# Mutating a minibinder against a STAS/SEC14 domain protein

The surface this binder covers, on a STAS/SEC14 domain-containing protein from Xanthocytophaga, is a patchwork of helices, loops and strands. Hydrophobic side chains line much of it, with exposed backbone and charged residues around them.

Target sequence: MEKISYYKAPHVEVVYNPTHQTVEYKWIGFVNDAKAKEGMQKITEAIIKYKAPFMIADLIEFKGGLPETAQYVNDIWSEDLKKAGLQKIALNLPESIFGEITNKKALGEKFVSLHTVEKFAASFEQAYQWFKSK

Starting minibinder, 87 residues: MSYALEYEKNGKILYNIFIDKKGKIYIFAPPKPKVKGGKLKYKYISLFFASVIKKKDLDEYLKEFKKSQGLSENVKITLKEVELENN

Every structure and binding outcome here is computed, not measured. Each mutant is built from the best binder so far, the incumbent, and compared with it.

## 1. What do glutamine at 45 and isoleucine at 64 do?

Ile45Gln with Glu64Ile makes predicted affinity much lower. In the starting binder, loop residue Ile45 rests on the target's Ala106, and helix residue Glu64 on its Phe30. The mutant cannot be placed reliably, so the contacts don't reveal which swap matters.

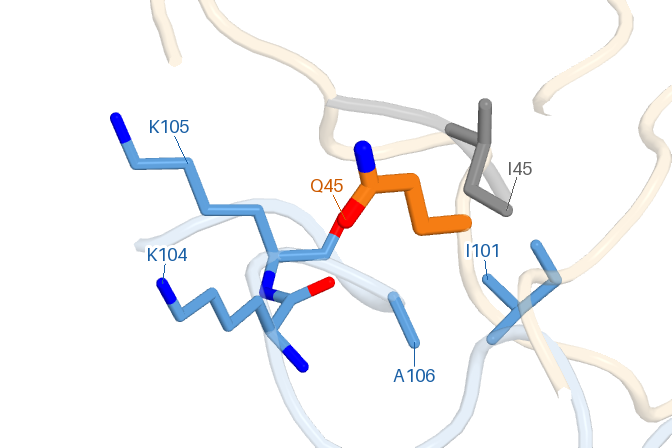
Ile45Gln overlaid on the earlier pose near Ile101, Lys105 and Ala106, with the old side chain gray, the new one orange and target residues blue. Dashes in these pictures mark polar contacts in a single prediction; the text follows the consensus of the predictions, so the two can differ.

## 2. How do an acid at 26 and leucine at 50 fare?

With Tyr26Glu and Ala50Leu, predicted affinity is far lower and the binding geometry uncertain. The binder's Tyr26 lies against the target's Ser96, Ile97 and Glu100, where another acid could be repelled. Binder Ala50 only grazes the hydrophobic surface nearby, but leucine may still be too large.

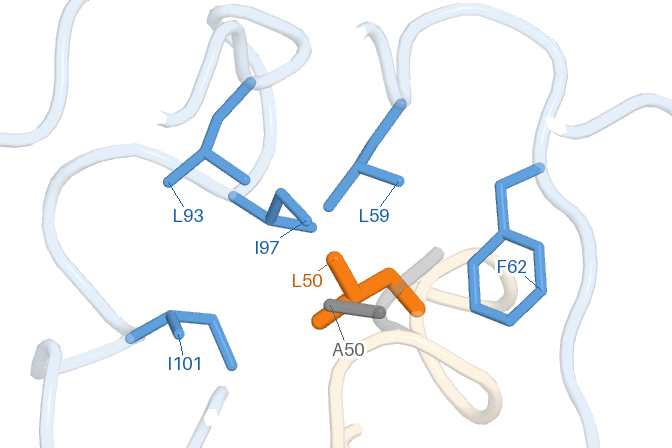
Ala50Leu beside target Leu59, Phe62, Leu93 and Ile97.

## 3. What about valine at 45 and arginine at 47?

Ile45Val and Leu47Arg give sharply lower predicted affinity and no dependable pose. Valine trims the side chain touching target Ala106. Arginine puts a charge where the binder's Leu47 meets target Leu91, Leu93 and Ala106, plausibly the greater disturbance.

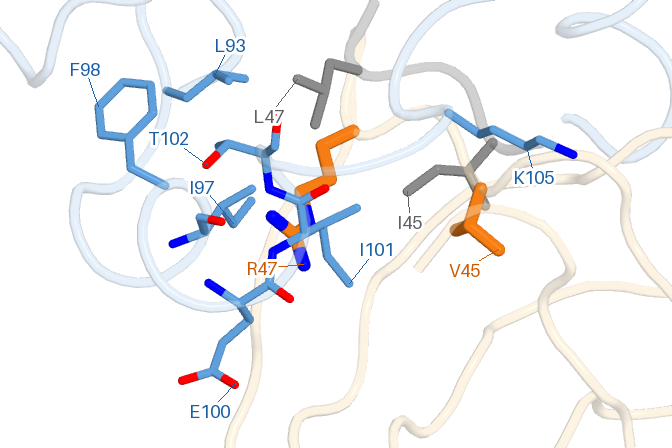
Leu47Arg and Ile45Val overlaid on the earlier pose near target Leu93, Ile97, Ile101 and Lys105.

## 4. What happens with tyrosine at 46 and arginine at 65?

Ser46Tyr plus Phe65Arg leaves predicted affinity much lower, without a trustworthy complex. The binder's small Ser46 sits against target Ala70, where a ring may not fit. Arginine also removes the aromatic face that binder Phe65 lays on target Phe30 and Gly65.

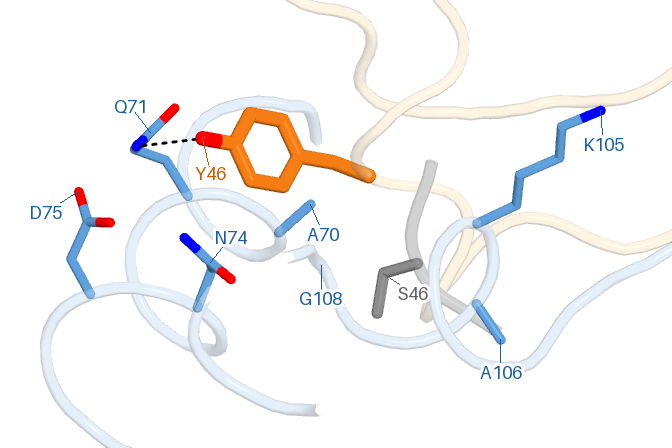
Ser46Tyr near target Ala70, Asn74 and Ala106.

## 5. What do hydroxyls at 29 and 65 do?

Ala29Ser and Phe65Tyr yield higher predicted affinity, and this mutant becomes the incumbent. Binder Ala29 simply touched target Leu66; serine hydrogen-bonds to that residue's backbone and meets Pro67. Binder Tyr65 keeps the ring's contacts with target Phe30 and Gly65 and adds a hydrogen bond to the Gly65 backbone.

Both changes seem to satisfy exposed loop backbone with little added bulk, though their effects can't be separated. Elsewhere, binder Lys9 gains a salt bridge to target Asp33.

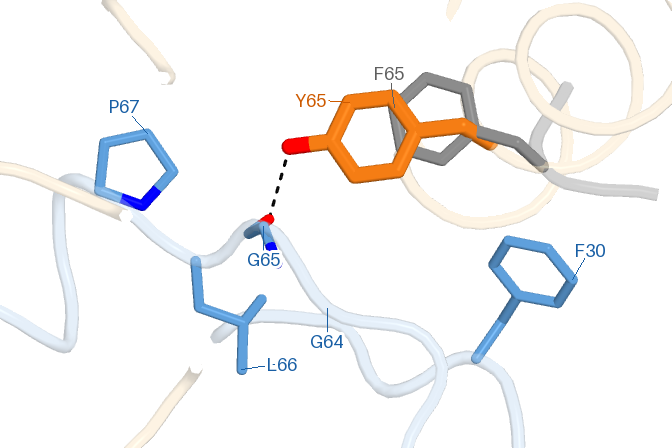
Phe65Tyr beside target Phe30, Gly65 and Leu66.

## 6. How do rings at 16, 24 and 32 fare?

Predicted affinity is lower with Asn16Phe, Lys24His and Lys32Phe. Binder Phe16 touches the same target residues as asparagine, Gly65 and Pro67, while His24 loses a faint contact with target Ser96. Binder Phe32 trades a salt bridge to target Asp75 for packing on Gln71, Asn74 and Asp75, probably a poor exchange on so polar a patch.

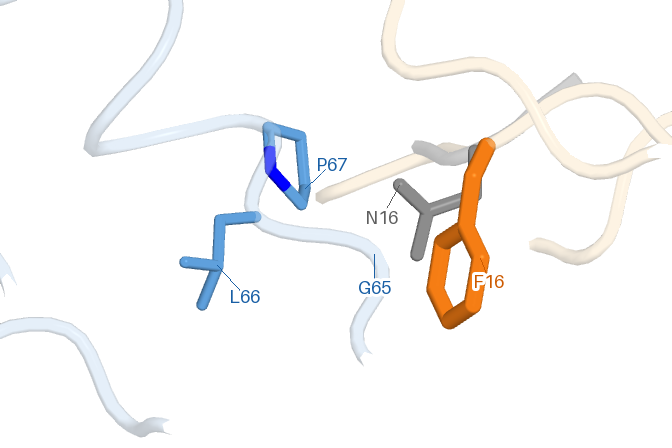
Asn16Phe beside target Gly65, Leu66 and Pro67.

## 7. What if two serines become hydrophobic?

Ser46Leu and Ser51Met also make predicted affinity lower. Binder Leu46 extends a marginal contact with target Ala70 to reach Val73. On a binder strand, however, Met51 gives up serine's hydrogen bond to the target's Gly64 backbone and its contact with Phe62. Those losses may outweigh the extra packing.

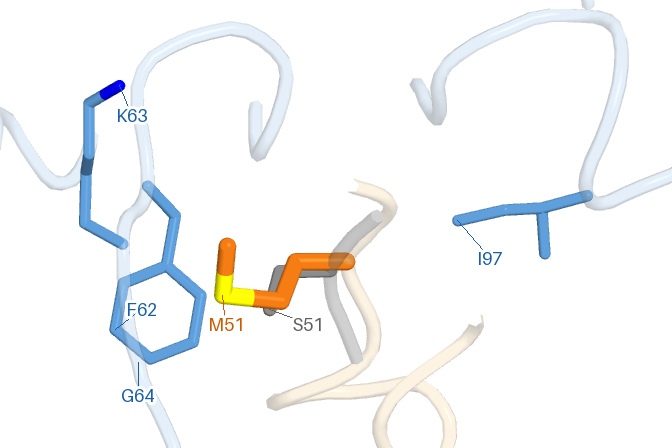
Ser51Met near target Phe62, Lys63 and Gly64.

## 8. What does more bulk at 29, 47 and 51 do?

For Ser29Leu, Leu47Tyr and Ser51Phe together, predicted affinity is far lower. The binder shifts, and its positions 29 and 51 lose their hydrogen bonds to the target's Leu66 and Gly64 backbone. Binder Tyr47 holds no lasting contact, whereas leucine met target Leu91 and Ile101. New polar contacts with target Glu100 apparently cannot compensate.

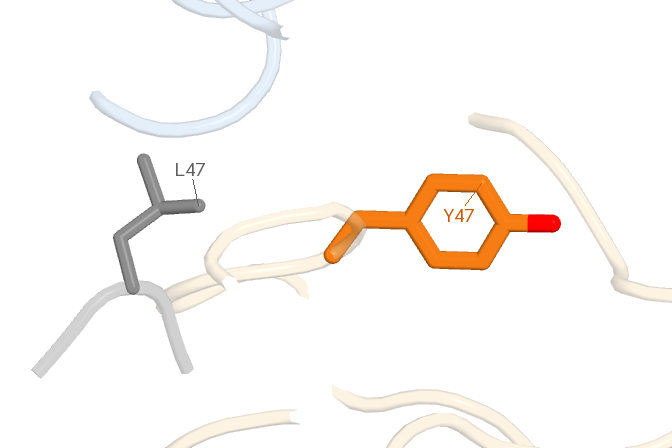
Leu47Tyr with the old binder overlaid on the new pose, where no target residue is near enough to draw.

## 9. How does tyrosine behave at 32 and 64?

Lys32Tyr with Glu64Tyr gives much lower predicted affinity. Binder Tyr64 touches target Phe30 as glutamate did, but Tyr32 drops the salt bridge to target Asp75 and finds no stable partner. The binder also moves, breaking the pair between its Lys9 and target Asp33, so the cost may extend beyond the mutated sites.

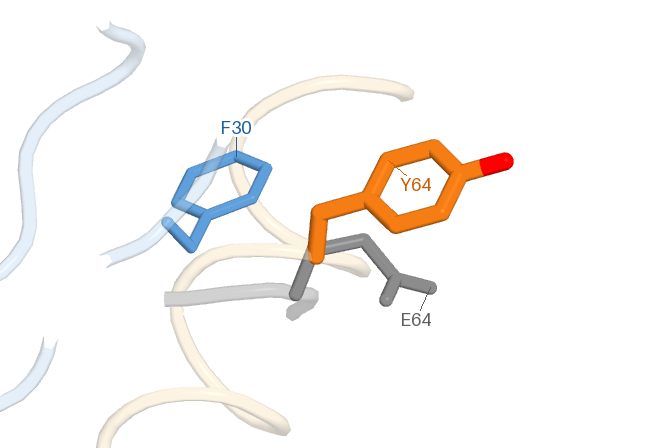
Glu64Tyr beside target Phe30.

## 10. What about aspartate at 47 and tryptophan at 85?

Leu47Asp and Glu85Trp send predicted affinity far lower, and no convincing pose emerges. The binder's Glu85 has no consistent target contact to lose. Suspicion therefore falls on its position 47, where a carboxylate would face the oily side chains of target Leu91 and Ile101.

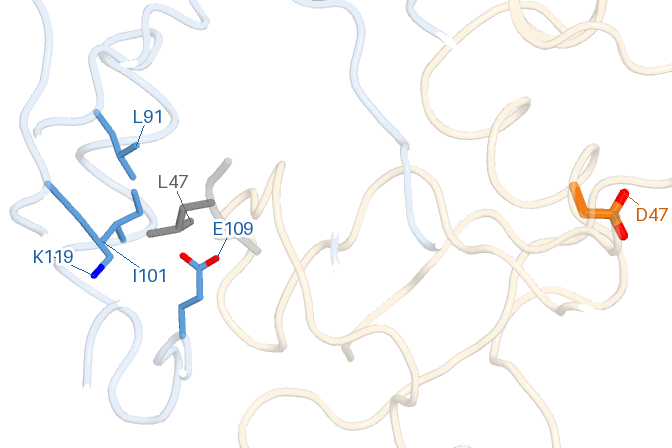
Leu47Asp overlaid on the earlier pose near target Leu91, Ile101 and Lys119.

## 11. What changes when three lysines become arginines?

Lys24Arg, Lys32Arg and Lys43Arg leave predicted affinity essentially unchanged, and the incumbent stays. Binder Arg32 keeps the salt bridge to target Asp75 and adds contact with Gln71, while positions 24 and 43 remain peripheral. Preserving charge seems to be tolerated, even though binder Ser51 loses its hydrogen bond.

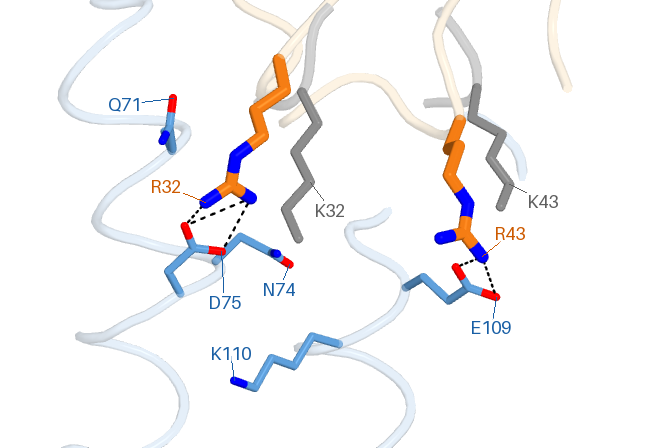
Lys32Arg and Lys43Arg near target Gln71, Asp75 and Glu109.

## 12. How do glutamine, histidine and leucine fare at 32, 48 and 64?

Predicted affinity is much lower for Lys32Gln, Phe48His and Glu64Leu, with no reliable placement. The binder's Phe48 nestles among target Val73, Ile89, Leu91 and Phe111, a pocket likely to disfavor polar histidine. The other mutations remove charges beside target Asp75 and Phe30, so the cause remains open.

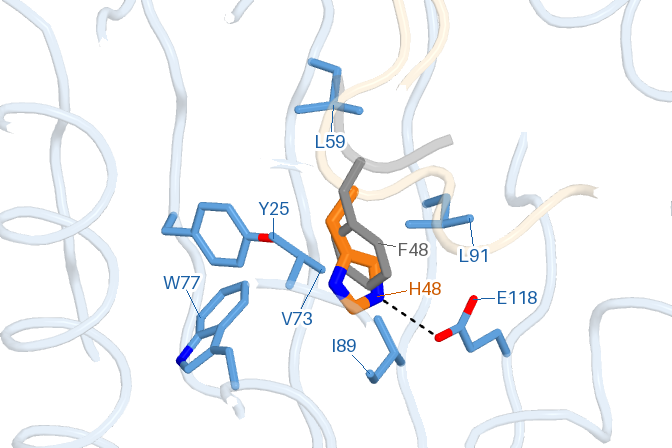
Phe48His among target Val73, Ile89 and Leu91.

## 13. What do leucine at 32 and threonine at 52 do?

Lys32Leu plus Val52Thr brings a steep drop in predicted affinity. Binder Leu32 cannot pair with target Asp75 and loses touch with the surface. Binder Thr52 is valine's size but more polar, and it keeps target Ile97 while letting go of Pro94. Either loss could contribute.

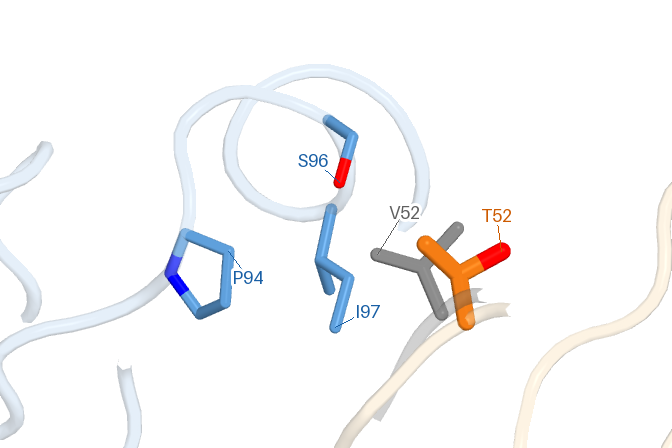
Val52Thr near target Pro94, Ser96 and Ile97.

## 14. What comes of new side chains at 26, 31 and 84?

With Tyr26His, Pro31Ile and Leu84Tyr, predicted affinity is higher, making this the new incumbent. Binder His26 retains tyrosine's packing on target Ser96, Ile97 and Glu100 and adds a hydrogen bond to Ser96. Binder Ile31 reaches target Gln71 as well as Asn74, which proline already touched.

Where binder Leu84 only brushed target Ala106, tyrosine rests on Lys104 and hydrogen-bonds to the backbone of Asn103 and Lys105. The binder's Lys32 backbone also gains a hydrogen bond to target Gln71. Any of these additions could account for the gain.

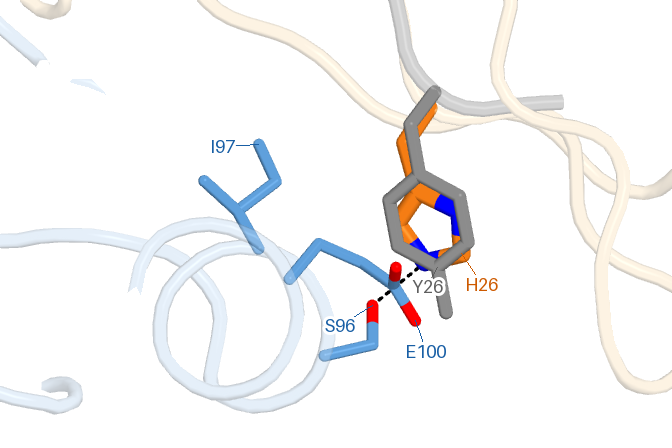
Tyr26His beside target Ser96, Ile97 and Glu100.

## 15. What about tryptophan at 31 and glutamate at 65?

Ile31Trp and Tyr65Glu make predicted affinity far lower. Binder Trp31 actually adds a hydrogen bond to target Gln71 and contact with Asp75. Binder Glu65, though, loses tyrosine's packing on target Phe30 and Gly64 and its bond to the Gly65 backbone, while binder Gln69 detaches from target Val31 and Asn32. Losing the ring is the likelier cause.

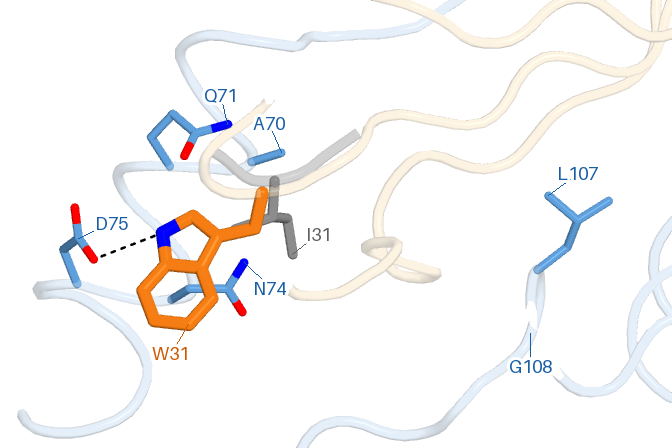
Ile31Trp near target Gln71, Asn74 and Asp75.

## 16. How do methionine at 28 and phenylalanine at 61 fare?

Phe28Met with Tyr61Phe gives much lower predicted affinity and an unresolved pose. Methionine replaces a rigid binder ring lying on target Ile97, Glu100 and Ile101. Binder position 61, against target Phe30 and Gly64, loses only a hydroxyl. The contacts don't explain so large an effect.

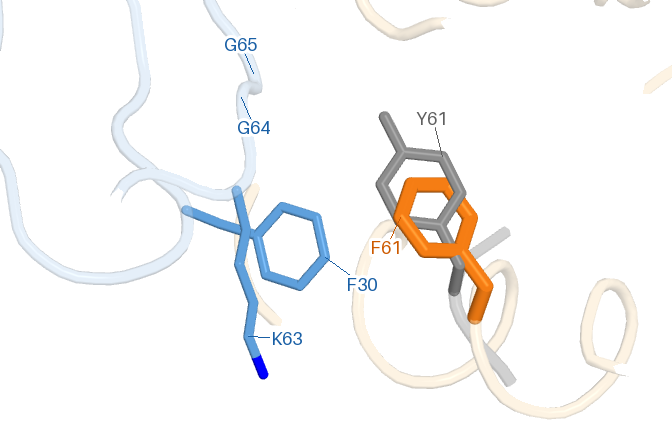
Tyr61Phe near target Phe30, Lys63 and Gly64.

## 17. What do tyrosine at 47 and leucine at 69 do?

For Leu47Tyr and Gln69Leu, predicted affinity is far lower and the complex too uncertain to interpret. Binder Leu47 fits among target Leu91, Ile101, Ala106 and Lys119, where tyrosine may be too bulky. Binder Leu69, meanwhile, cannot make glutamine's hydrogen bond to the target's Val31 backbone.

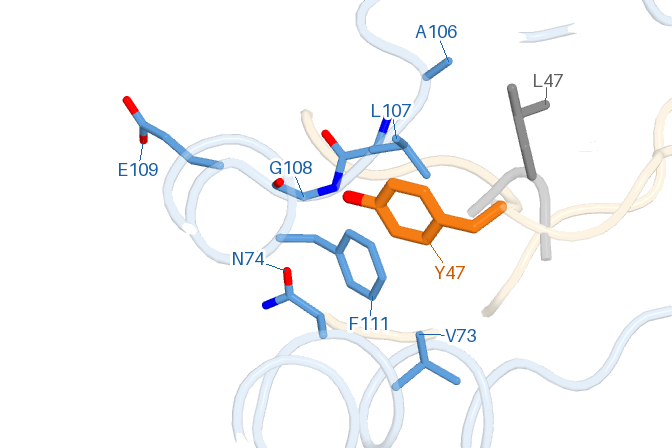
Leu47Tyr overlaid on the earlier pose near target Val73, Ala106, Leu107 and Phe111.

## What does this target want from a binder?

The best design is mutant 14, carrying Tyr26His, Ala29Ser, Pro31Ile, Phe65Tyr and Leu84Tyr. Its predicted affinity is much higher than the starting binder's, and its interface is modelled with confidence.

Final sequence: MSYALEYEKNGKILYNIFIDKKGKIHIFSPIKPKVKGGKLKYKYISLFFASVIKKKDLDEYLKEYKKSQGLSENVKITLKEVEYENN

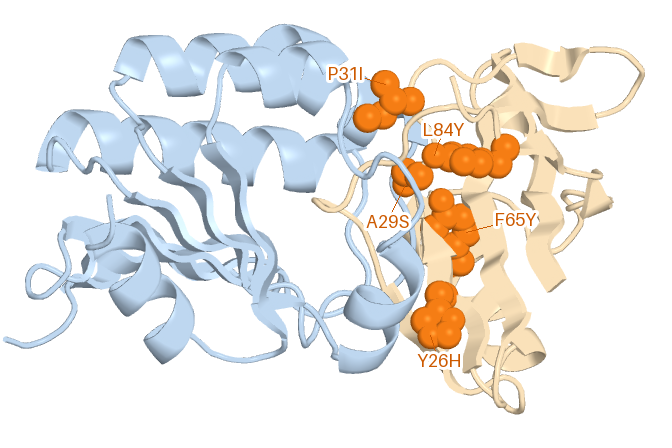
The final complex, with the target pale blue, the binder pale orange and side chains that differ from the start as orange spheres.

The predictions favor a hydrophobic binder loop at the center: Leu47 against target Leu91 and Ile101, Phe48 in the pocket by Ile89 and Phe111, and the never-mutated Phe49 against target Trp27, Phe62 and Leu66. Binder Phe28, Ile45 and Val52 extend that packing, and Tyr61 and Tyr65 cover target Phe30.

Around this core, they favor hydrogen bonds to the target's loop backbone from binder Ser29, Ser51, Tyr65, Gln69 and Tyr84, along with His26 beside target Ser96 and Ile31 beside Gln71. Binder position 32 does best with lysine or arginine, although its salt bridge to target Asp75 is not evident in the final model.

The predictions disfavor charged or larger residues at binder position 47, histidine at 48, bulk in place of the serines at 29, 46 and 51, and loss of the ring at 65. Because every mutant combines mutations, these preferences are inferences about the individual positions.